Client: The target is a GNAT family acetyltransferase from Bacillota: MNIQQWNTSLLAHESFVAVEGNKIVGFGDIDKTGYLDRLYVHKDAQGKGIATALCEKLENAVATTEIVTHASITAKPFFEKRGYVMLKEQQVFRKGIALTNYIMEKKK

The starting design is an 87-residue minibinder: MRIRNAMEIIKEIIDIVMKYKNDKERVKREFKELVKRNPDAESVQKILLALAVGKEKGEEANIPKYLDLPLDELIELLAEKLLKMAQ

Predicted structure:
Amino acid sequence: MNIQQWNTSLLAHESFVAVEGNKIVGFGDIDKTGYLDRLYVHKDAQGKGIATALCEKLENAVATTEIVTHASITAKPFFEKRGYVMLKEQQVFRKGIALTNYIMEKKK
Amino acid sequence: MRIRNAMEIIKEIIDIVMKYKNDKERVKREFKELVKRNPDAESVQKILLALAVGKEKGEEANIPKYLDLPLDELIELLAEKLLKMAQ
Repeated sequence: MNIQQWNTSLLAHESFVAVEGNKIVGFGDIDKTGYLDRLYVHKDAQGKGIATALCEKLENAVATTEIVTHASITAKPFFEKRGYVMLKEQQVFRKGIALTNYIMEKKK
Repeated sequence: MRIRNAMEIIKEIIDIVMKYKNDKERVKREFKELVKRNPDAESVQKILLALAVGKEKGEEANIPKYLDLPLDELIELLAEKLLKMAQ
């Protein structure tokens, strides 16, 4: 992969950081097709509504009528409370280990 | 807590690397100046470093690993990784 290809991929997303004081406490990005690609909250900042605040920015950053994400088992309840519906359970293989995730969709 | 759009800072970081792709010391200086002008750029640089390392290894980004890097170490590593990608 070269930097031009990577830059094109990065610029195909809208990306947000969550900051408390001078410390990053979260990150998320969504591509222009409405795919919410990444959502990260620092372990010491959980329970403070950071994931909710990031999702509001991400969902409003794209004009699509639908938002799709691939949620972990742990993240699934969070997305359900935000109005996402599970469409499919799937297996993703990381370093030879099968991990379950869920394709979830929110219609705006 | 503040939510900041990272896209303009990402564009500036990549533009610096492309402009000075044969001059690592200049890239490092420009990254440091960017943080001075916009402290949020340090947070974005940490995210980009995690993304670049994850891409290099074919793995998901390990964001927690880079959150506490001192500024000079962050700038050295980010310049190294992005310039390698620019070759």

Where does it sit?

Consultant: Its strand pairs with the target strand running from S15 to V19. Its helices cover target I3, W6, L10, I24, F27 and Y40, and an acidic loop reaches target R94 and K95. All structures and binding effects here are computed, not measured, and may be mistaken.

Client: Binder L51 lies against target W6 and R38, E60 pairs with target R94, and L67 touches target I24, Y40 and H42. What do L51->M, E60->P and L67->V do?

Consultant: They are predicted to impair binding greatly. M51 trades target R38 for L10, P60 loses the salt bridge, and V67 keeps only target H42. Losing hold of both arginines may matter.

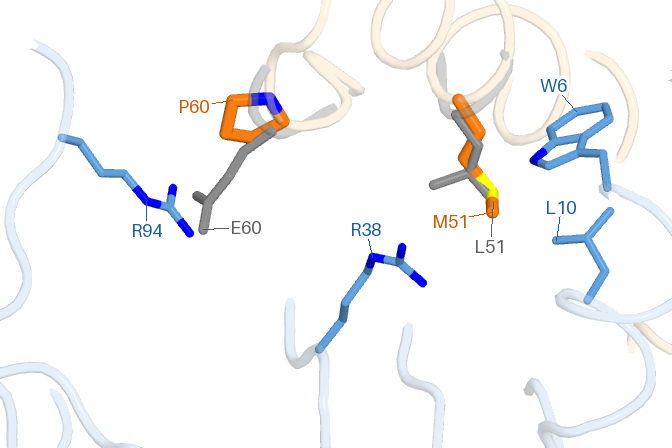
L51->M and E60->P beside target W6, L10, R38 and R94, with old side chains gray, new ones orange and target residues blue. Only one of the repeated predictions is pictured each time, with dashes for its possible hydrogen bonds; the discussion ignores those that don't recur across predictions.

Client: And A6->Y, M18->Y and P64->M? Binder A6 hydrogen-bonds to target S15, M18 touches target I3 and Q4, and P64 meets target Y40.

Consultant: This variant is far less likely to bind, by the model. No reliable placement emerges, so crowding by larger side chains is only a guess.

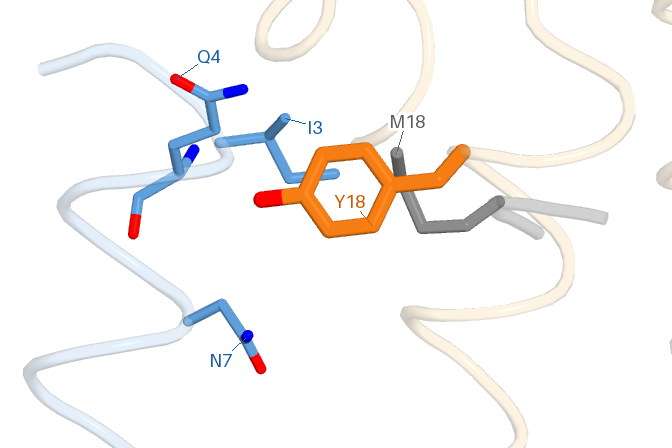
M18->Y near target I3, Q4 and N7.

Client: What about M18->V, by target I3 and Q4, with I47->T, which rests on target I24 and F27?

Consultant: Predicted binding suffers. V18 only grazes target I3, and T47 loses target I24. Both smaller side chains probably leave hydrophobic surface uncovered.

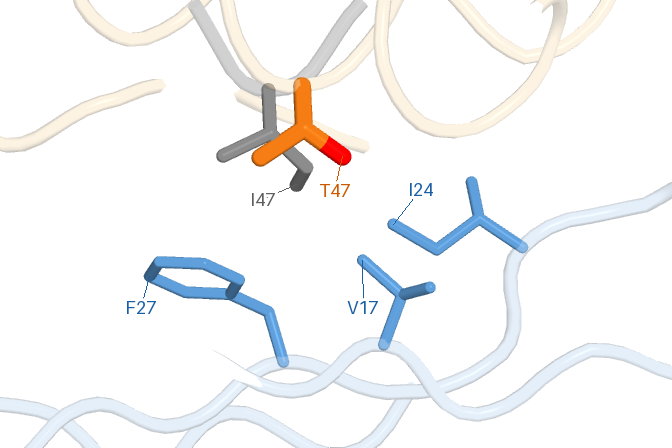
I47->T beside target V17, I24 and F27.

Client: Binder R2 hydrogen-bonds to target V19 and G21. How does R2->K fare with L51->V, over target W6 and R38?

Consultant: The model makes binding less likely. K2 keeps only its backbone bond to target V19, and V51 loses target W6, perhaps being too short to span both partners.

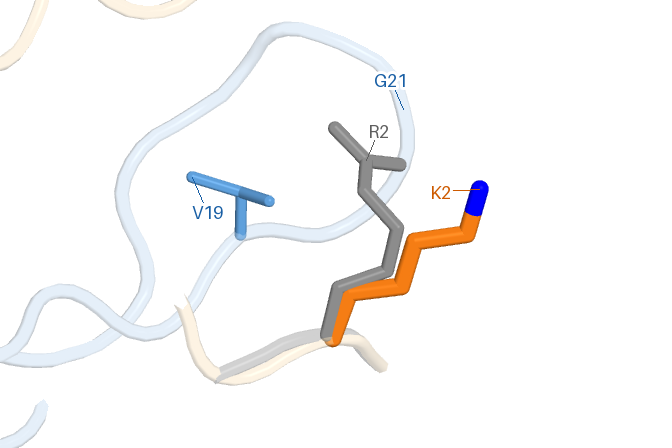
R2->K beside target V19 and G21.

Client: Take V44->G, L51->F and E59->K. The originals meet target V17, the W6 and R38 pair, and K95, respectively.

Consultant: A large loss of binding is predicted. G44 and K59 make no lasting contact, and F51 moves to target L10 and F27. Glycine removes packing, and lysine may repel target K95, but their effects cannot be separated.

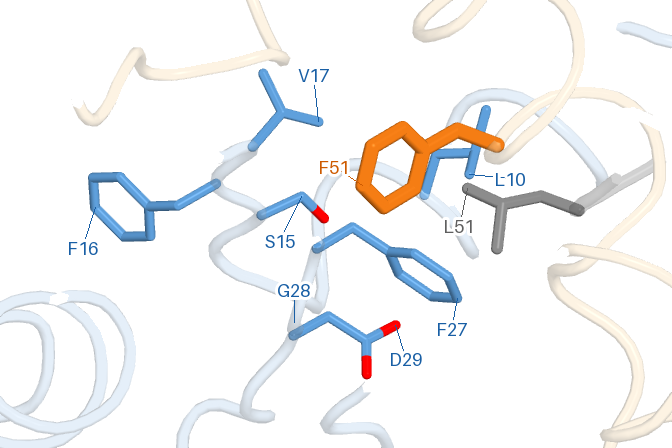
L51->F near target L10 and F27, with the old binder laid onto the new pose.

Client: Binder L48 touches target L10, L82 touches target W6, and M85 contacts target W6 and I3. What of L48->R, L82->Y and M85->D?

Consultant: They are expected to impair binding. The binder shifts, and although Y82 stays on target W6, R48 and D85 disengage, costing a backbone bond to target I3. Charges probably suit this greasy patch poorly.

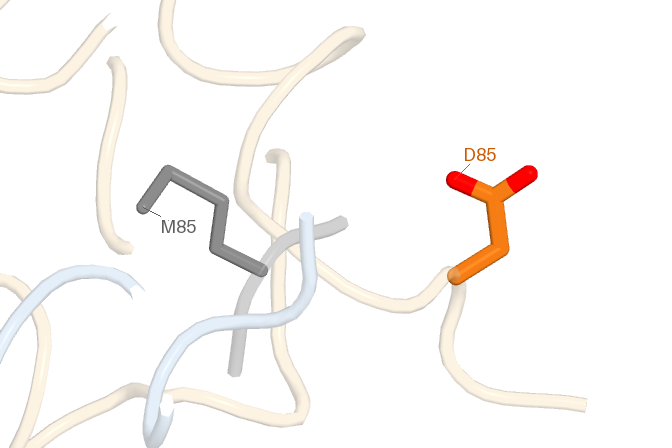
M85->D, with the old binder laid onto the new pose and no target residue near enough to draw.

Client: How about R2->N, A6->Y and E59->D, at positions contacting target V19, G21, S15 and K95?

Consultant: Binding becomes much less likely in the model. D59 keeps its salt bridge and N2 its bond to target V19, but Y6 loses the backbone bond to target S15, and binder M7 loses most of its packing. Tyrosine may pry that loop away.

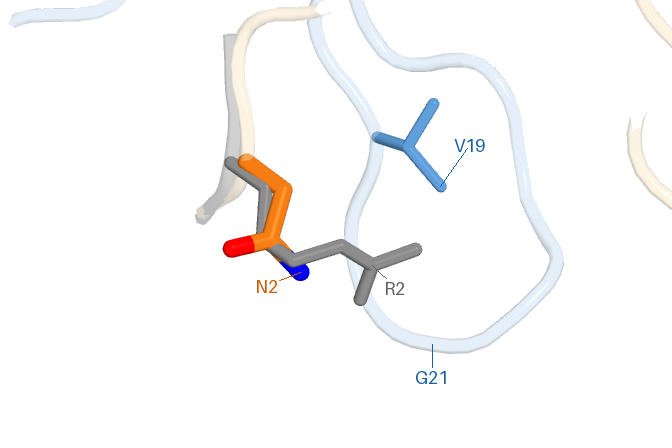
R2->N beside target V19 and G21.

Client: Binder S43 touches target I24, and L67 touches target I24, Y40 and H42. What follows from S43->A and L67->V?

Consultant: The pair is predicted to improve binding and becomes the template, the design that further mutations build on. A43 still meets target I24, while V67 keeps only H42 of its former target partners. The contacts don't explain the gain, though alanine may favor the helix and suit its nonpolar neighbor.

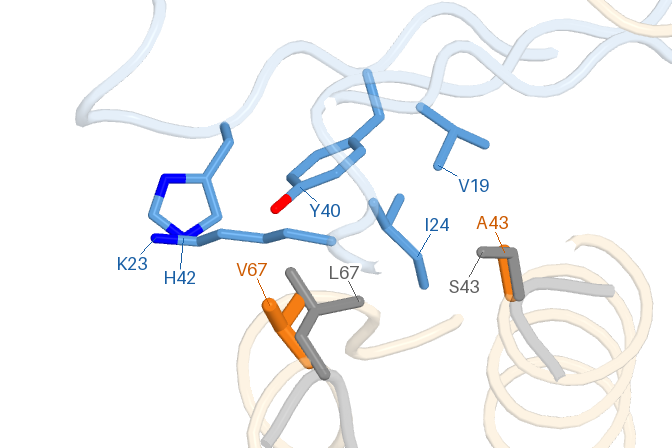
L67->V and S43->A near target K23, I24, Y40 and H42.

Client: Consider A6->I, I14->M and M85->L. Binder A6 sits on target S15, I14 on target I3 and N7, and M85 on target I3 and W6.

Consultant: This variant is more likely to bind, by the model, so all three mutations join the template. I6 keeps its backbone bond and adds target V17 and F27, M14 adds target W6 and L10, and L85 preserves the old contacts. Fuller hydrophobic packing is the likely reason.

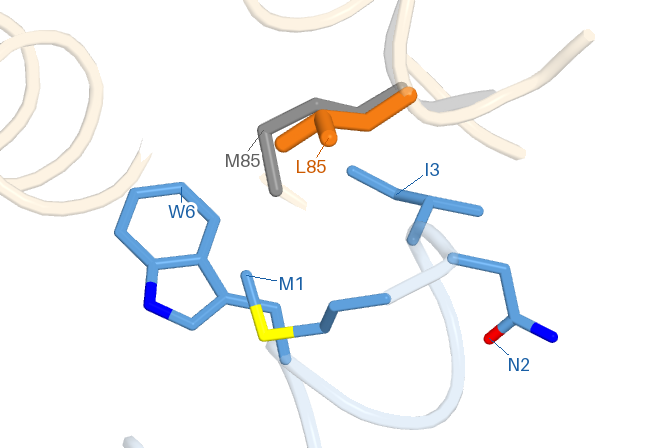
M85->L beside target M1, N2, I3 and W6.

Client: And K11->E with L51->E? Binder K11 grazes target L11, while L51 spans target W6 and R38.

Consultant: They are predicted to impair binding. E11 rests on target L11 and E51 gains a salt bridge to target R38, but binder I6 loses target F27, and binder I10 and M14 lose target L10. The charge pair apparently cannot repay the lost packing.

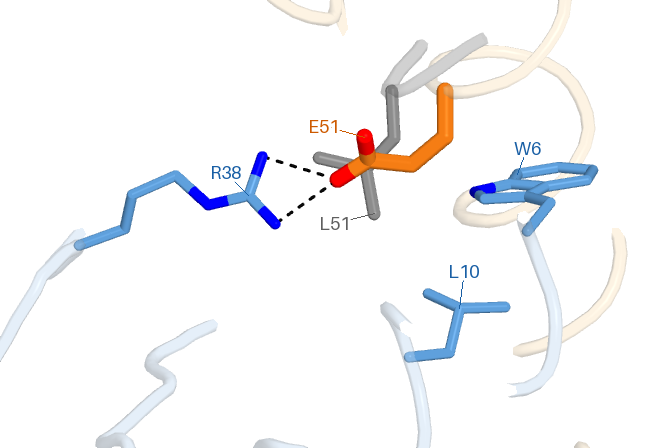
L51->E beside target W6, L10 and R38.

Client: What about M18->I and L85->M? Both positions touch target I3, and L85 also meets target W6.

Consultant: Predicted binding is about the same, so the template stays. Both positions keep those contacts. Since restoring methionine seems harmless, the earlier gain probably owes more to binder I6 or M14.

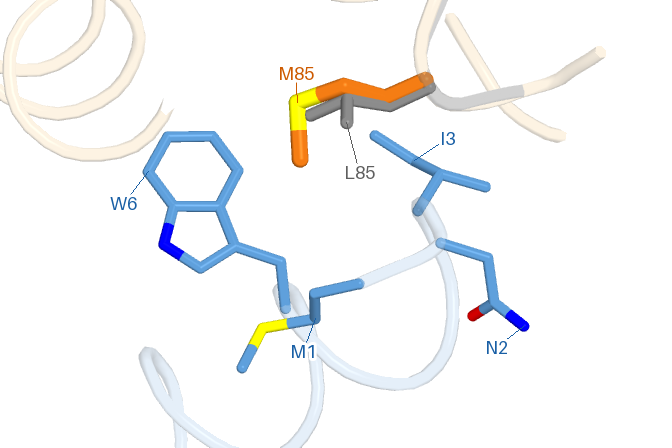
L85->M beside target I3 and W6.

Client: Binder I6 covers target S15, V17 and F27, binder V17 touches target I3, and L51 spans target W6 and R38. What do I6->Q, V17->K and L51->I do?

Consultant: By the model, binding is far less likely. The binder has no dependable placement, possibly because polar groups replace hydrophobic contacts.

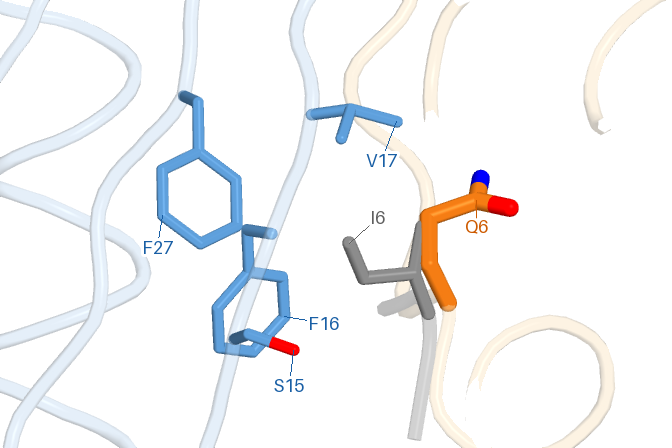
I6->Q near target S15, V17 and F27.

Client: Binder I3 nestles among target F16, A18, A53, L54 and K57, and R4 pairs its backbone with target V17. How do I3->E and R4->A fare?

Consultant: They are predicted to impair binding severely. The arrangement of the complex becomes uncertain; burying glutamate in a largely nonpolar pocket is a plausible cause.

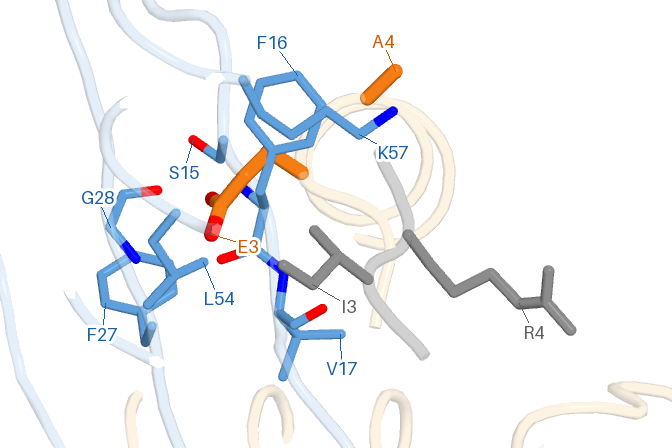
I3->E and R4->A near target F16, V17, L54 and K57, with the variant laid onto the earlier pose.

Client: What of R4->N, opposite target V17, with L51->V, over target W6 and R38?

Consultant: That variant is less likely to bind, by the model. N4 keeps the backbone bond, but V51 loses target R38 and binder I3 loses target L54. Again valine seems too short for both partners.

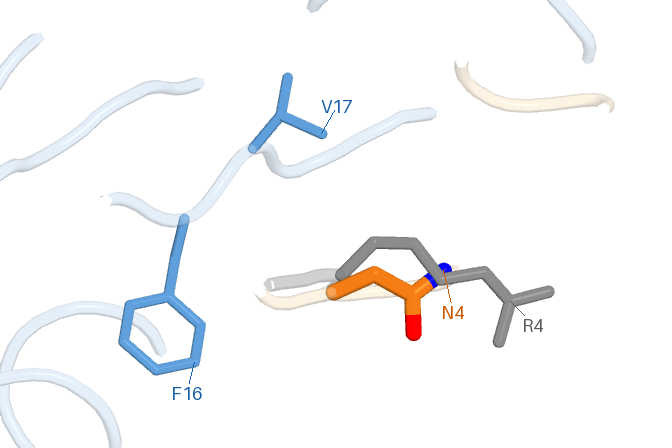
R4->N beside target F16 and V17.

Client: Binder M1 touches target A18, E20 and I50, beside binder I3 in its pocket. What happens with M1->Y and I3->L?

Consultant: Modelled binding weakens. Y1 loses target A18 and L3 loses target F16, suggesting that together they fit this surface less closely.

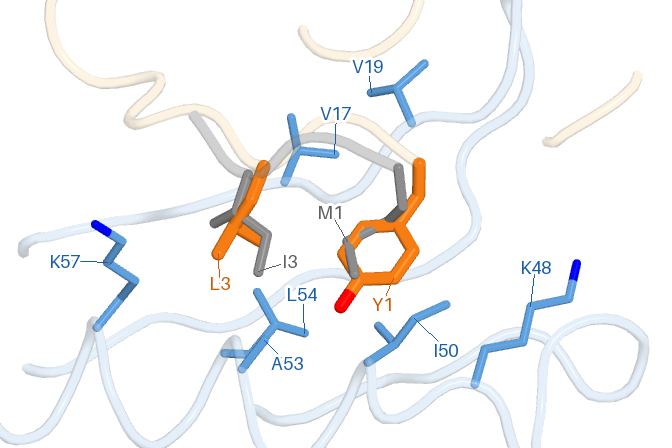
M1->Y and I3->L near target I50, A53, L54 and K57.

Client: Suppose that pocket mutation, I3->L, comes with R4->Y, opposite target V17, and I47->L, on target V17, I24 and F27?

Consultant: The prediction hardly moves, and the template is kept. L3 holds target F16 but not A18, Y4 adds packing on target V17 and V19, and L47 retains only target F27. Gains and losses may cancel.

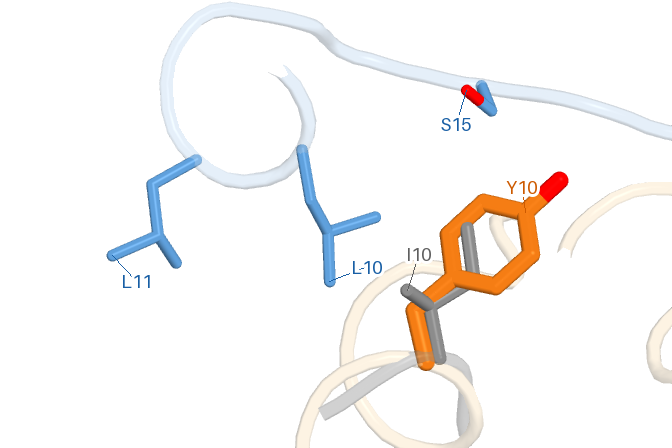
I10->Y beside target L10, L11 and S15.

Client: Before that variant, the order actually has I10->Y, K46->V and A86->F, whose original residues touch target L10, I24 and I3, respectively. How do they compare with the same template?

Consultant: They are predicted to impair binding greatly. Y10 adds target S15 and F86 stays on target I3, but V46 disengages and binder M14 loses target L10. The rings may disturb neighboring packing, unlike the tyrosine in the variant with I3->L, R4->Y and I47->L.

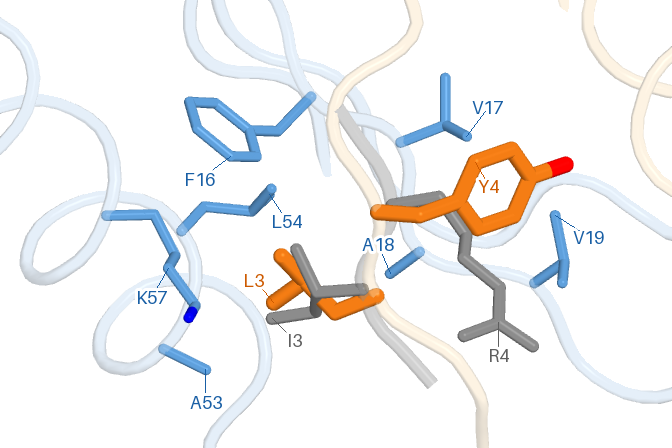
I3->L and R4->Y near target F16, V17, V19 and L54.

Client: And R2->F with A52->L? Binder R2 bonds to target V19 and G21, and A52 touches target W6.

Consultant: Binding is about as likely as before, by the model, and the template stands. F2 keeps only the backbone bond to target V19. L52 stays on target W6, which binder L48 gains and L51 loses, so the packing seems merely redistributed.

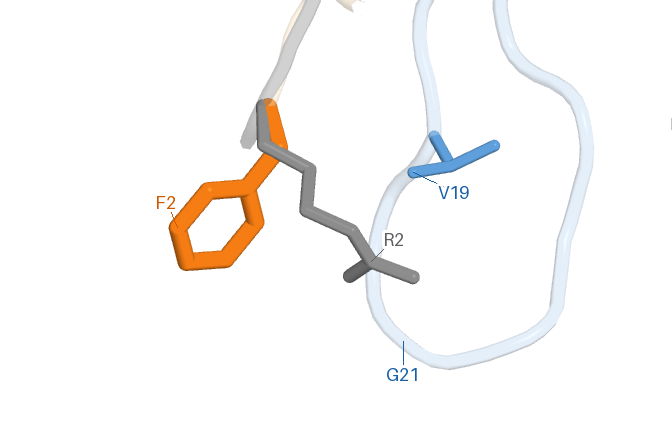
R2->F beside target V19 and G21.

Client: Which design comes out best?

Consultant: The one carrying A6->I, I14->M, S43->A, L67->V and M85->L, which has a confidently modelled interface and is predicted to be far more likely to bind than the start: MRIRNIMEIIKEIMDIVMKYKNDKERVKREFKELVKRNPDAEAVQKILLALAVGKEKGEEANIPKYVDLPLDELIELLAEKLLKLAQ

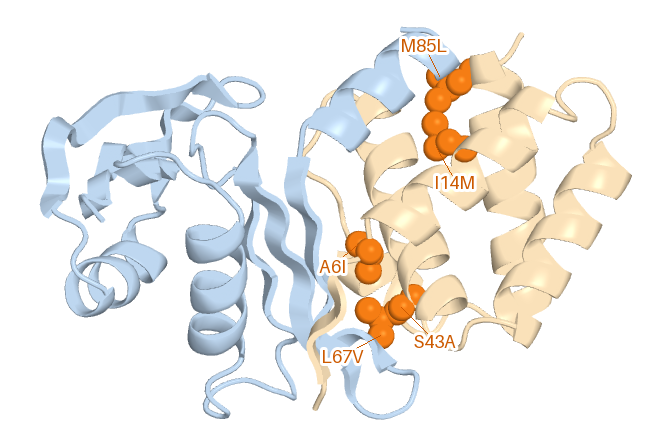
The whole final complex, with the target pale blue, the binder pale orange and side chains that differ from the start as orange spheres.

Client: What does this target want from a binder?

Consultant: The predictions favor backbone pairing from binder positions 2, 4 and 6 to target V19, V17 and S15, with some side-chain freedom at 2 and 4. They favor an aliphatic residue at binder 3 in the pocket by target F16, isoleucine at 6 and 47 over target F27, and methionine at 14 reaching target W6 and L10. Leucine suits binder 51, between target W6 and R38, while leucine or methionine serves at 85, and small nonpolar residues do well together at 43 and 67.

They disfavor variants with charges at binder 3, 17, 48, 51 or 85, tyrosine or glutamine at 6, shorter side chains at 47 or 51, or broken salt bridges to target R94 and K95. Because the mutations come in groups, each single-position preference is an inference.